User: The target is a GIY-YIG catalytic domain-containing protein from Bacillota: MDRKKELKEQYKQMKSEMGIFAVRTKDGTKYFLETTQNLKGKINSTRFQLQHGSHPNKAMQNEWNQRGENNFVIEILEKLEYDKDDETKTDYSEELSIMKMLWEEKLNKN

The starting antibody Fv, numbered sequentially along each chain, is: VH: QVQLVQSGAEVKKPGASVKVSCKAFGYTFTNFPIHWVRQAPGQGLEWVGWIYMRSGDTNYAQKFQGRVTMTRDTSISTAYMELSRLRSDDTAVYYCARLPYKNTPNAIWGQGTMVTVSS VL: DIQMTQSPSSVSASVGDRVTIACRASESISNYLNWYQQRPGKAPQLLIYAASNLASGVPSRFSGSGSGTDFTLTINSLQPEDFATYYCQQNLGTTYTFGGGTKLEIK

Computed backbone of the complex, before any changes:
Amino acid sequence: MDRKKELKEQYKQMKSEMGIFAVRTKDGTKYFLETTQNLKGKINSTRFQLQHGSHPNKAMQNEWNQRGENNFVIEILEKLEYDKDDETKTDYSEELSIMKMLWEEKLNKN
Amino acid sequence: QVQLVQSGAEVKKPGASVKVSCKAFGYTFTNFPIHWVRQAPGQGLEWVGWIYMRSGDTNYAQKFQGRVTMTRDTSISTAYMELSRLRSDDTAVYYCARLPYKNTPNAIWGQGTMVTVSS
Amino acid sequence: DIQMTQSPSSVSASVGDRVTIACRASESISNYLNWYQQRPGKAPQLLIYAASNLASGVPSRFSGSGSGTDFTLTINSLQPEDFATYYCQQNLGTTYTFGGGTKLEIK
Repeated sequence: MDRKKELKEQYKQMKSEMGIFAVRTKDGTKYFLETTQNLKGKINSTRFQLQHGSHPNKAMQNEWNQRGENNFVIEILEKLEYDKDDETKTDYSEELSIMKMLWEEKLNKN
Repeated sequence: QVQLVQSGAEVKKPGASVKVSCKAFGYTFTNFPIHWVRQAPGQGLEWVGWIYMRSGDTNYAQKFQGRVTMTRDTSISTAYMELSRLRSDDTAVYYCARLPYKNTPNAIWGQGTMVTVSS
Repeated sequence: DIQMTQSPSSVSASVGDRVTIACRASESISNYLNWYQQRPGKAPQLLIYAASNLASGVPSRFSGSGSGTDFTLTINSLQPEDFATYYCQQNLGTTYTFGGGTKLEIK
């Protein structure tokens, strides 16, 4: 593998998946949406915080404590693709905000 | 360079339909909605609706509900707006645009497509 | 629907003047208010976003202020190229609304 191809593979491995996920009750009566540029890391830290009573969203933590972990699902709703035309772009907050707004509208209509 | 390029002018008779295209360049088409805004001669800007390119979800102004259809073809980065049952007061320049969402700074407008409805 | 009311509908002013254009929303839109400039025969261009932030490349003689329901666009030291129509536009939610426009004529 030449040097250029090797570096390209390293960059691909370093890019985190980004998008929107939900922490919701299995009966669907409560849900909480969050966006992130690092889905795996944020979901892991969210689960850890909820398990240890330390999640900063008090409403989410209270529901988790009340219903118990087995009555929740943490699920990715949608992934956001990196910009193919600008490999130097690192801030996707606008795209994620749009994605969240559309998901909130969709779920409120149901 | 980021830009939106629209199809050419159209002349239609009342009762017909028109379909305007809007091709996007220089950004990830699927990450943003495209808005359609029209402007009758000598009049102000009127929002028609938007389509979100990833899902195809649409939201139309109430005035256009039932007459407008927005679609997209993500393989060619192109959005479409179709307006049916045309009337003379649909004569306008139709713009496609990427408009600011909440507190974000980006707006990109197409060059506009003149649609003339006359008998 | 959120109604956007601009005033005045037209204004005449001289080069060098200060001009203020008002925009009122029918309900609170926080700071989700944009201003556009449209020169004759051209597509609109973004001037101000989030009530008070200048868009890229916009001269500093333009400024925006306000929140809630009442907003202003101010042009300090008016220039000949500022002859245009100005529109406010709310983007609070999923439906967008433009104001009726203010035509600025330079004497």

Model: All structures and binding outcomes discussed here are computed predictions, not measurements.

User: What does VH Y101F do?

Model: It is predicted to bind better and becomes the current lead. Either ring at this CDR-H3 position lies against target helix residues S97, I98 and M101, and VH Y52 gains contact with target I98. Losing the hydroxyl may suit this largely nonpolar patch.

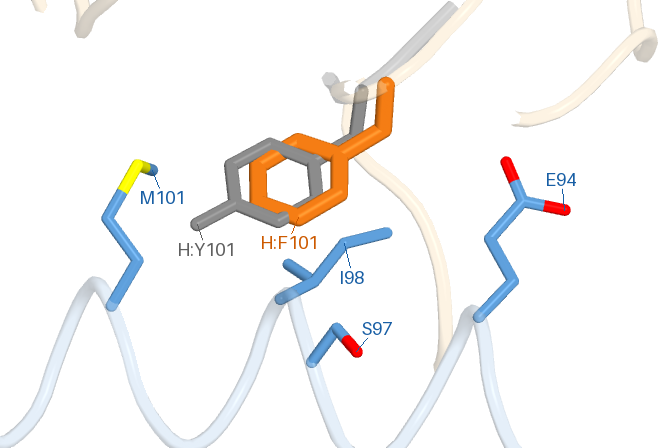
VH Y101F, with the old side chain gray, the new one orange, and target E94, S97, I98 and M101 blue. Dashes in these pictures mark polar contacts in a single prediction; the description keeps to bonds found in a majority of the models.

User: And VH M53P, in CDR-H2?

Model: This variant ranks higher, so the proline is kept. Neither residue touches the target consistently, and VH N31 loses contact with target L80, so the contacts don't explain the gain. Proline might help by restricting the loop's shape.

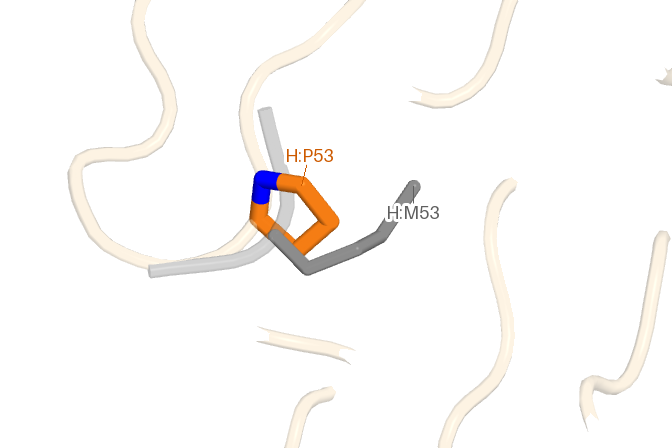
VH M53P, with no target residue near enough to be drawn.

User: How does VL T94S compare?

Model: It ranks about the same, and the current lead stands. In CDR-L3, threonine rests against target M101 and E105. Serine keeps the first contact and hydrogen bonds to the glutamate instead, apparently an even trade.

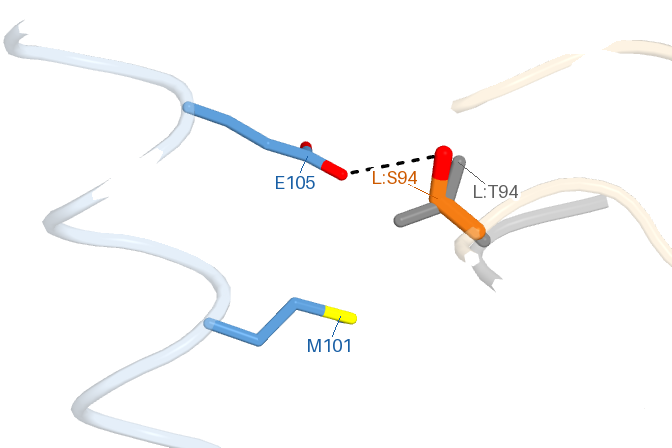
VL T94S beside target M101 and E105.

User: What happens with VH Y52R?

Model: It comes out far behind in the prediction. The CDR-H2 tyrosine covers target I98 and L102, whereas the arginine variant cannot be placed reliably on the target. A flexible, charged side chain is probably a poor match for those hydrophobic residues.

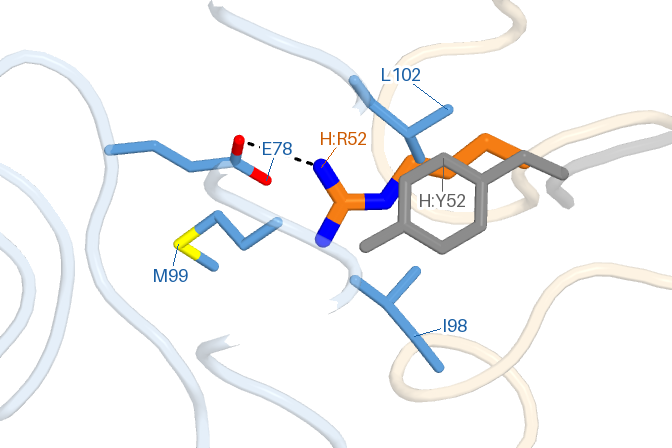
VH Y52R with target E78, I98, M99 and L102.

User: What about VH F101I?

Model: The predicted effect is negative, so phenylalanine stays. Isoleucine still meets target I98 and M101 but loses S97. Being hydrophobic seems insufficient here, as the flat ring spans more of the helix than a shorter, branched side chain.

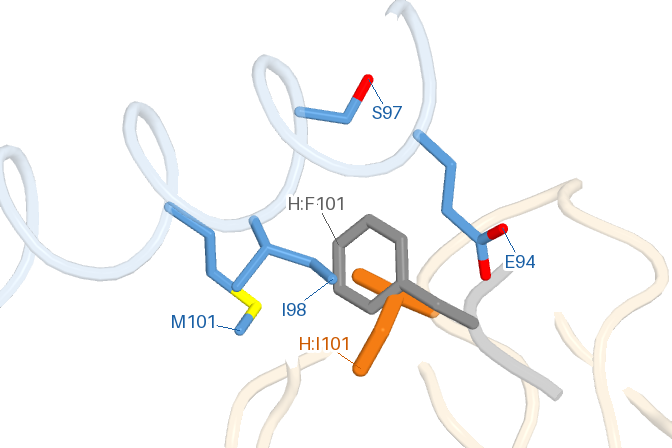
VH F101I near target E94, S97, I98 and M101.

User: How does VH D57E fare?

Model: It comes out level and is not carried forward. The CDR-H2 aspartate only grazes target K106, and the longer glutamate merely brushes target L102 and E105. Neither acid makes a firm interaction.

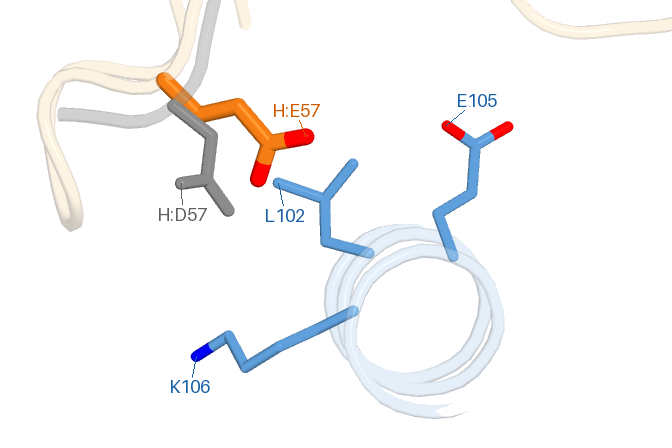
VH D57E alongside target L102, E105 and K106.

User: And VH Y52G?

Model: This variant is predicted to bind far worse. Glycine removes the ring that sits on target I98 and L102, and no dependable arrangement of the complex emerges. Since arginine also fares badly, the likely common cause is loss of the tyrosine's packing.

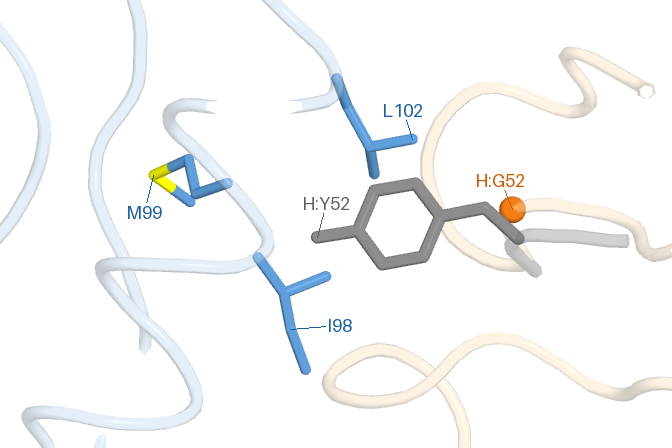
VH Y52G with target I98, M99 and L102.

User: What is the effect of VH F32V, in CDR-H1?

Model: It ranks lower. Phenylalanine lies across target E94, E95 and I98, while valine reaches only E95 and I98. Elsewhere, VH N31 gains contact with target L80 and a hydrogen bond to the target E81 backbone, and VH F101 meets target E94. These additions apparently don't make up for the ring.

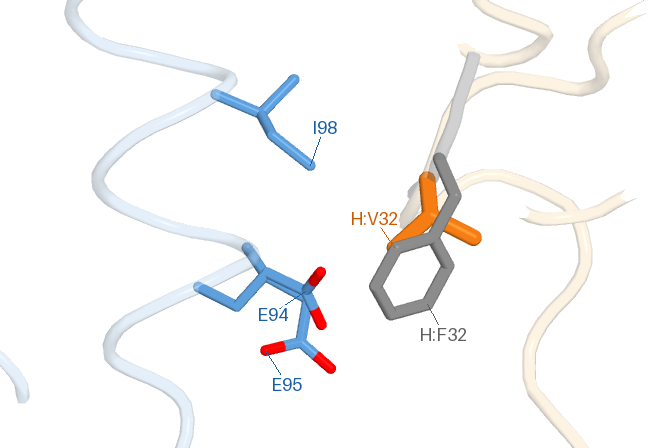
VH F32V next to target E94, E95 and I98.

User: Where does VH W50Y land?

Model: About even with the current lead, which keeps its tryptophan. Both residues lean on target L102 from CDR-H2, suggesting that a smaller aromatic ring is enough for this contact.

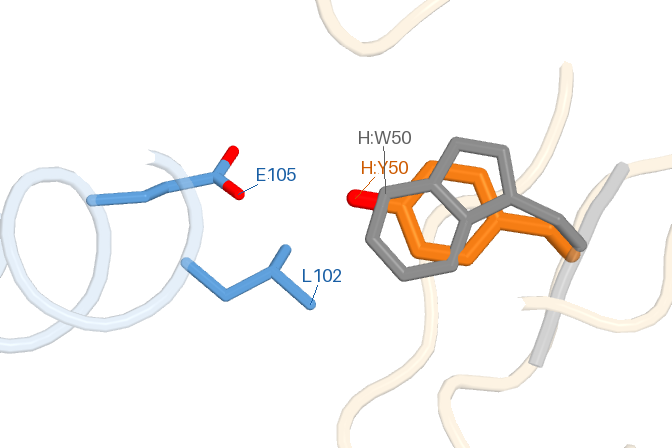
VH W50Y beside target L102 and E105.

User: What does VH P33N do?

Model: It comes out behind in the prediction. Proline in CDR-H1 sits against target I98, but asparagine only skims target I98 and L102, and neighbouring VH F32 loses its contact with that isoleucine. A polar amide seems ill suited to this nonpolar surface.

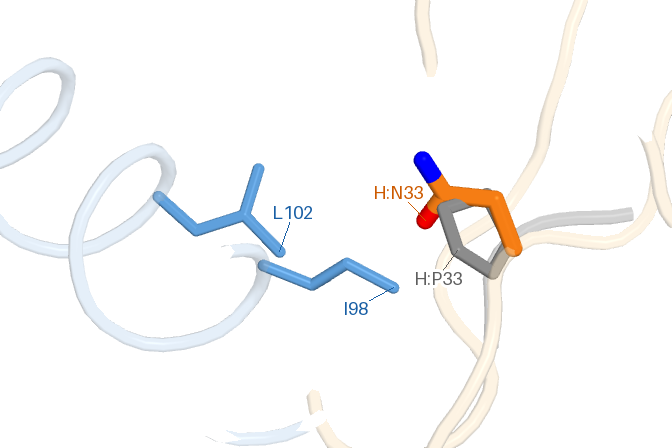
VH P33N with target I98 and L102.

User: How about VH R54Y?

Model: The predicted effect is strongly negative. In the current lead, this CDR-H2 arginine forms salt bridges with target E78 and E81 and lies against target E78 and M99. With tyrosine, the antibody's placement becomes uncertain, plausibly because a neutral ring cannot replace the charge pairing.

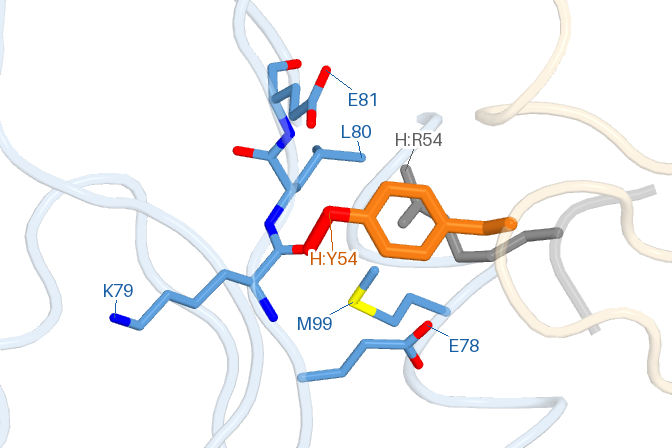
VH R54Y among target E78, K79, L80, E81 and M99.

User: And VH F32N?

Model: It is predicted to bind worse. Close packing against target E94, E95 and I98 fades to marginal contact, although VH T28 picks up backbone-mediated hydrogen bonds with target D83 and K84. With valine and asparagine both behind, the large ring appears to matter.

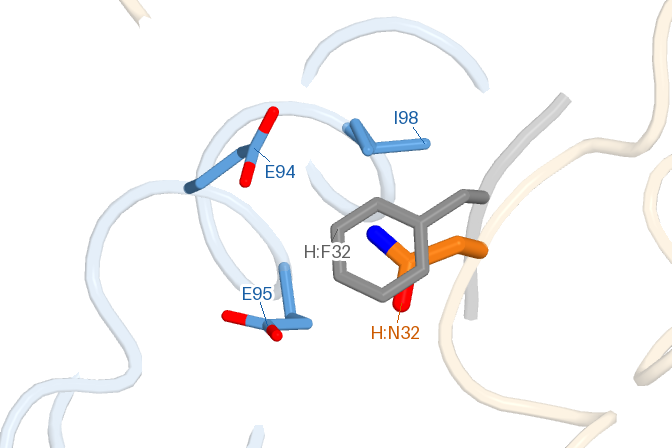
VH F32N near target E94, E95 and I98.

User: What comes of VH T104S?

Model: It comes out ahead in the prediction and joins the current lead. Both residues at this CDR-H3 position touch target E94 and hydrogen bond to it. Serine keeps the hydroxyl and drops a methyl group, but the contacts don't show why that helps.

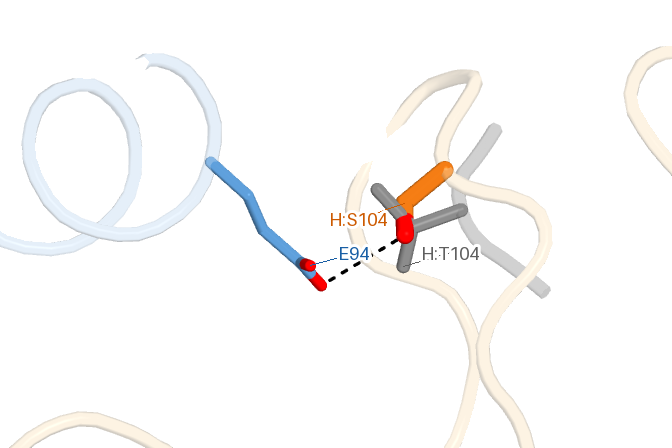
VH T104S beside target E94.

User: How does VH P33L fare?

Model: The predicted effect is positive, and leucine is carried forward. Like proline, it contacts target I98, while VH R98 in CDR-H3 gains a salt bridge with target E94. The larger nonpolar side chain may fit the helix more snugly, and the new charge pair may contribute.

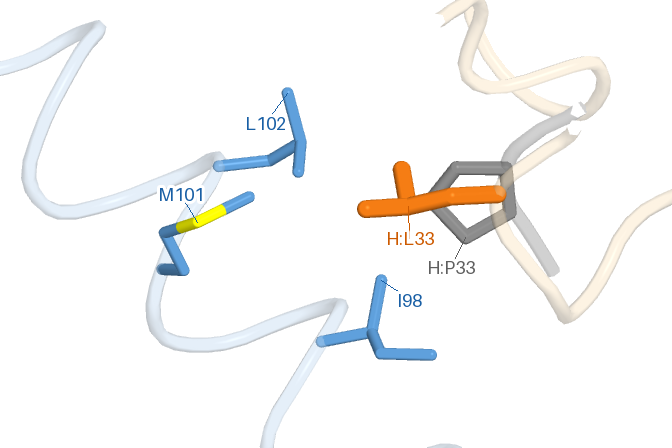
VH P33L with target I98, M101 and L102.

User: What about VH L33A?

Model: It ranks far lower, so leucine stays. Alanine has no lasting contact with the target, and VH D57 loses the contact it makes with target L102 in the current lead, though VH T28 gains a hydrogen bond to target D83. A methyl group is probably too short to reach target I98.

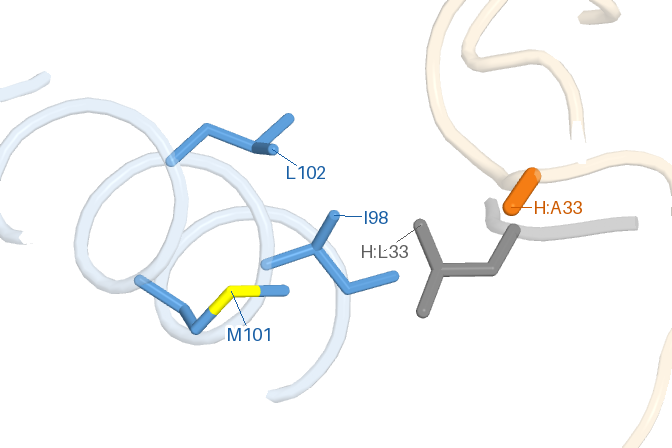
VH L33A with target I98, M101 and L102.

User: What does VH S55T do?

Model: The predicted effect is neutral, and serine is retained. Either residue only brushes target L102 from CDR-H2, so the added methyl seems to have little to engage.

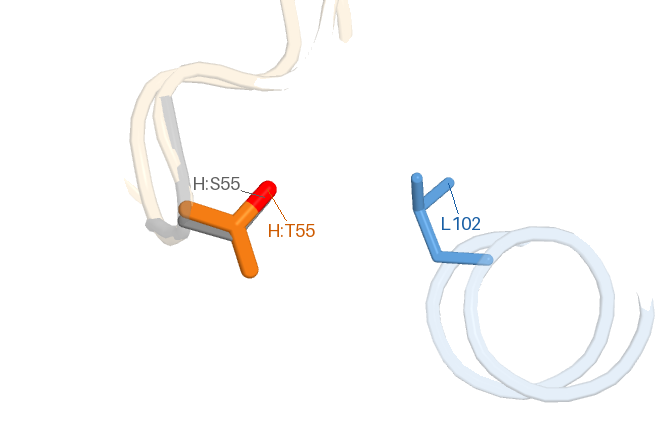
VH S55T near target L102.

User: And VH D57T?

Model: It ranks alongside the current lead and is not adopted. Aspartate and threonine both rest against target L102. Together with the glutamate variant, this suggests that neither the negative charge nor the exact length is critical.

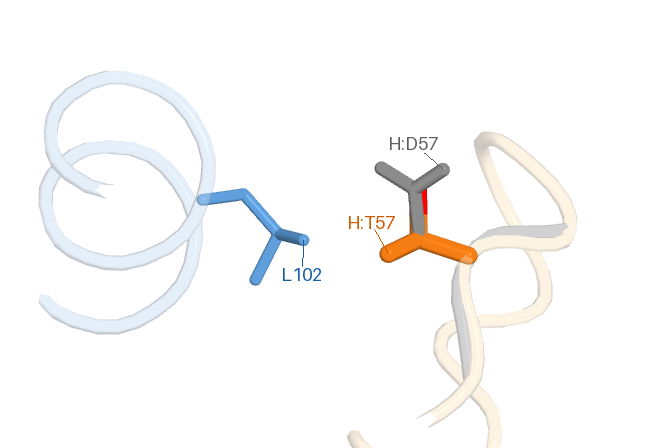
VH D57T beside target L102.

User: How does VL L92Q compare?

Model: Predicted binding is essentially unchanged, so leucine remains. Neither residue at this CDR-L3 position makes persistent contact with the target, which may be why a polar replacement is tolerated.

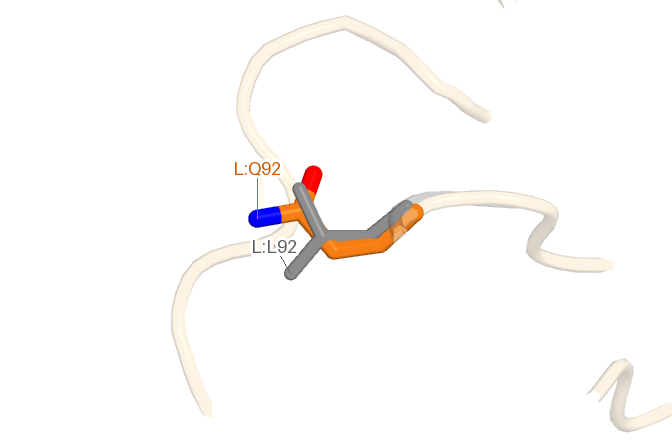
VL L92Q, with no target residue close enough to show.

User: Which design ranks highest overall?

Model: The one carrying VH P33L+M53P+Y101F+T104S. It is predicted to bind far better than the start, with a confidently modelled interface.

Its sequence is: VH: QVQLVQSGAEVKKPGASVKVSCKAFGYTFTNFLIHWVRQAPGQGLEWVGWIYPRSGDTNYAQKFQGRVTMTRDTSISTAYMELSRLRSDDTAVYYCARLPFKNSPNAIWGQGTMVTVSS VL: DIQMTQSPSSVSASVGDRVTIACRASESISNYLNWYQQRPGKAPQLLIYAASNLASGVPSRFSGSGSGTDFTLTINSLQPEDFATYYCQQNLGTTYTFGGGTKLEIK

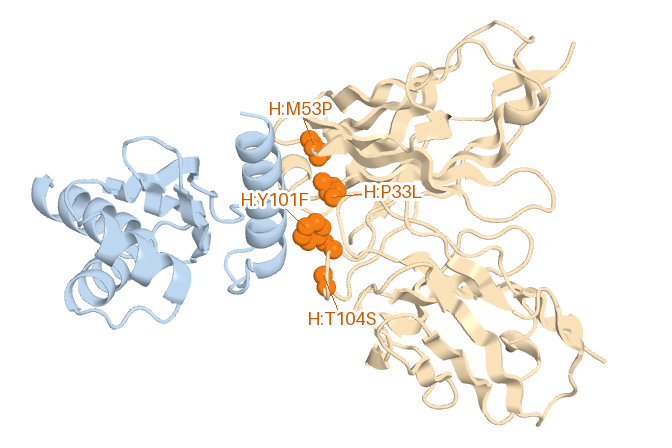
The whole final complex, with the target pale blue, the antibody pale orange and side chains that differ from the start as orange spheres.

User: What does this target want from a binder?

Model: The predictions favor nonpolar cover for the target helix face bearing I98, M101 and L102. That means phenylalanine at VH 101, tyrosine at VH 52 and a nonpolar side chain with leucine's reach at VH 33. Tryptophan or tyrosine serves at VH 50, and phenylalanine is preferred at VH 32, against target E94 and E95.

They also favor partners for the acids around that patch. VH R54 pairs with target E78, while target E94 takes a salt bridge from VH R98 and hydrogen bonds from VH S104 and N106, although no variant tests VH R98 or N106. Serine ranks above threonine at VH 104, and proline above methionine at VH 53 despite making no steady contact.

VH 55 and 57 and VL 92 and 94 tolerate the mutations tried, without gain. The changes to avoid, by these predictions, are removing the rings at VH 32, 52 or 101, putting a tiny or polar residue at VH 33, and giving up the positively charged arginine at VH 54.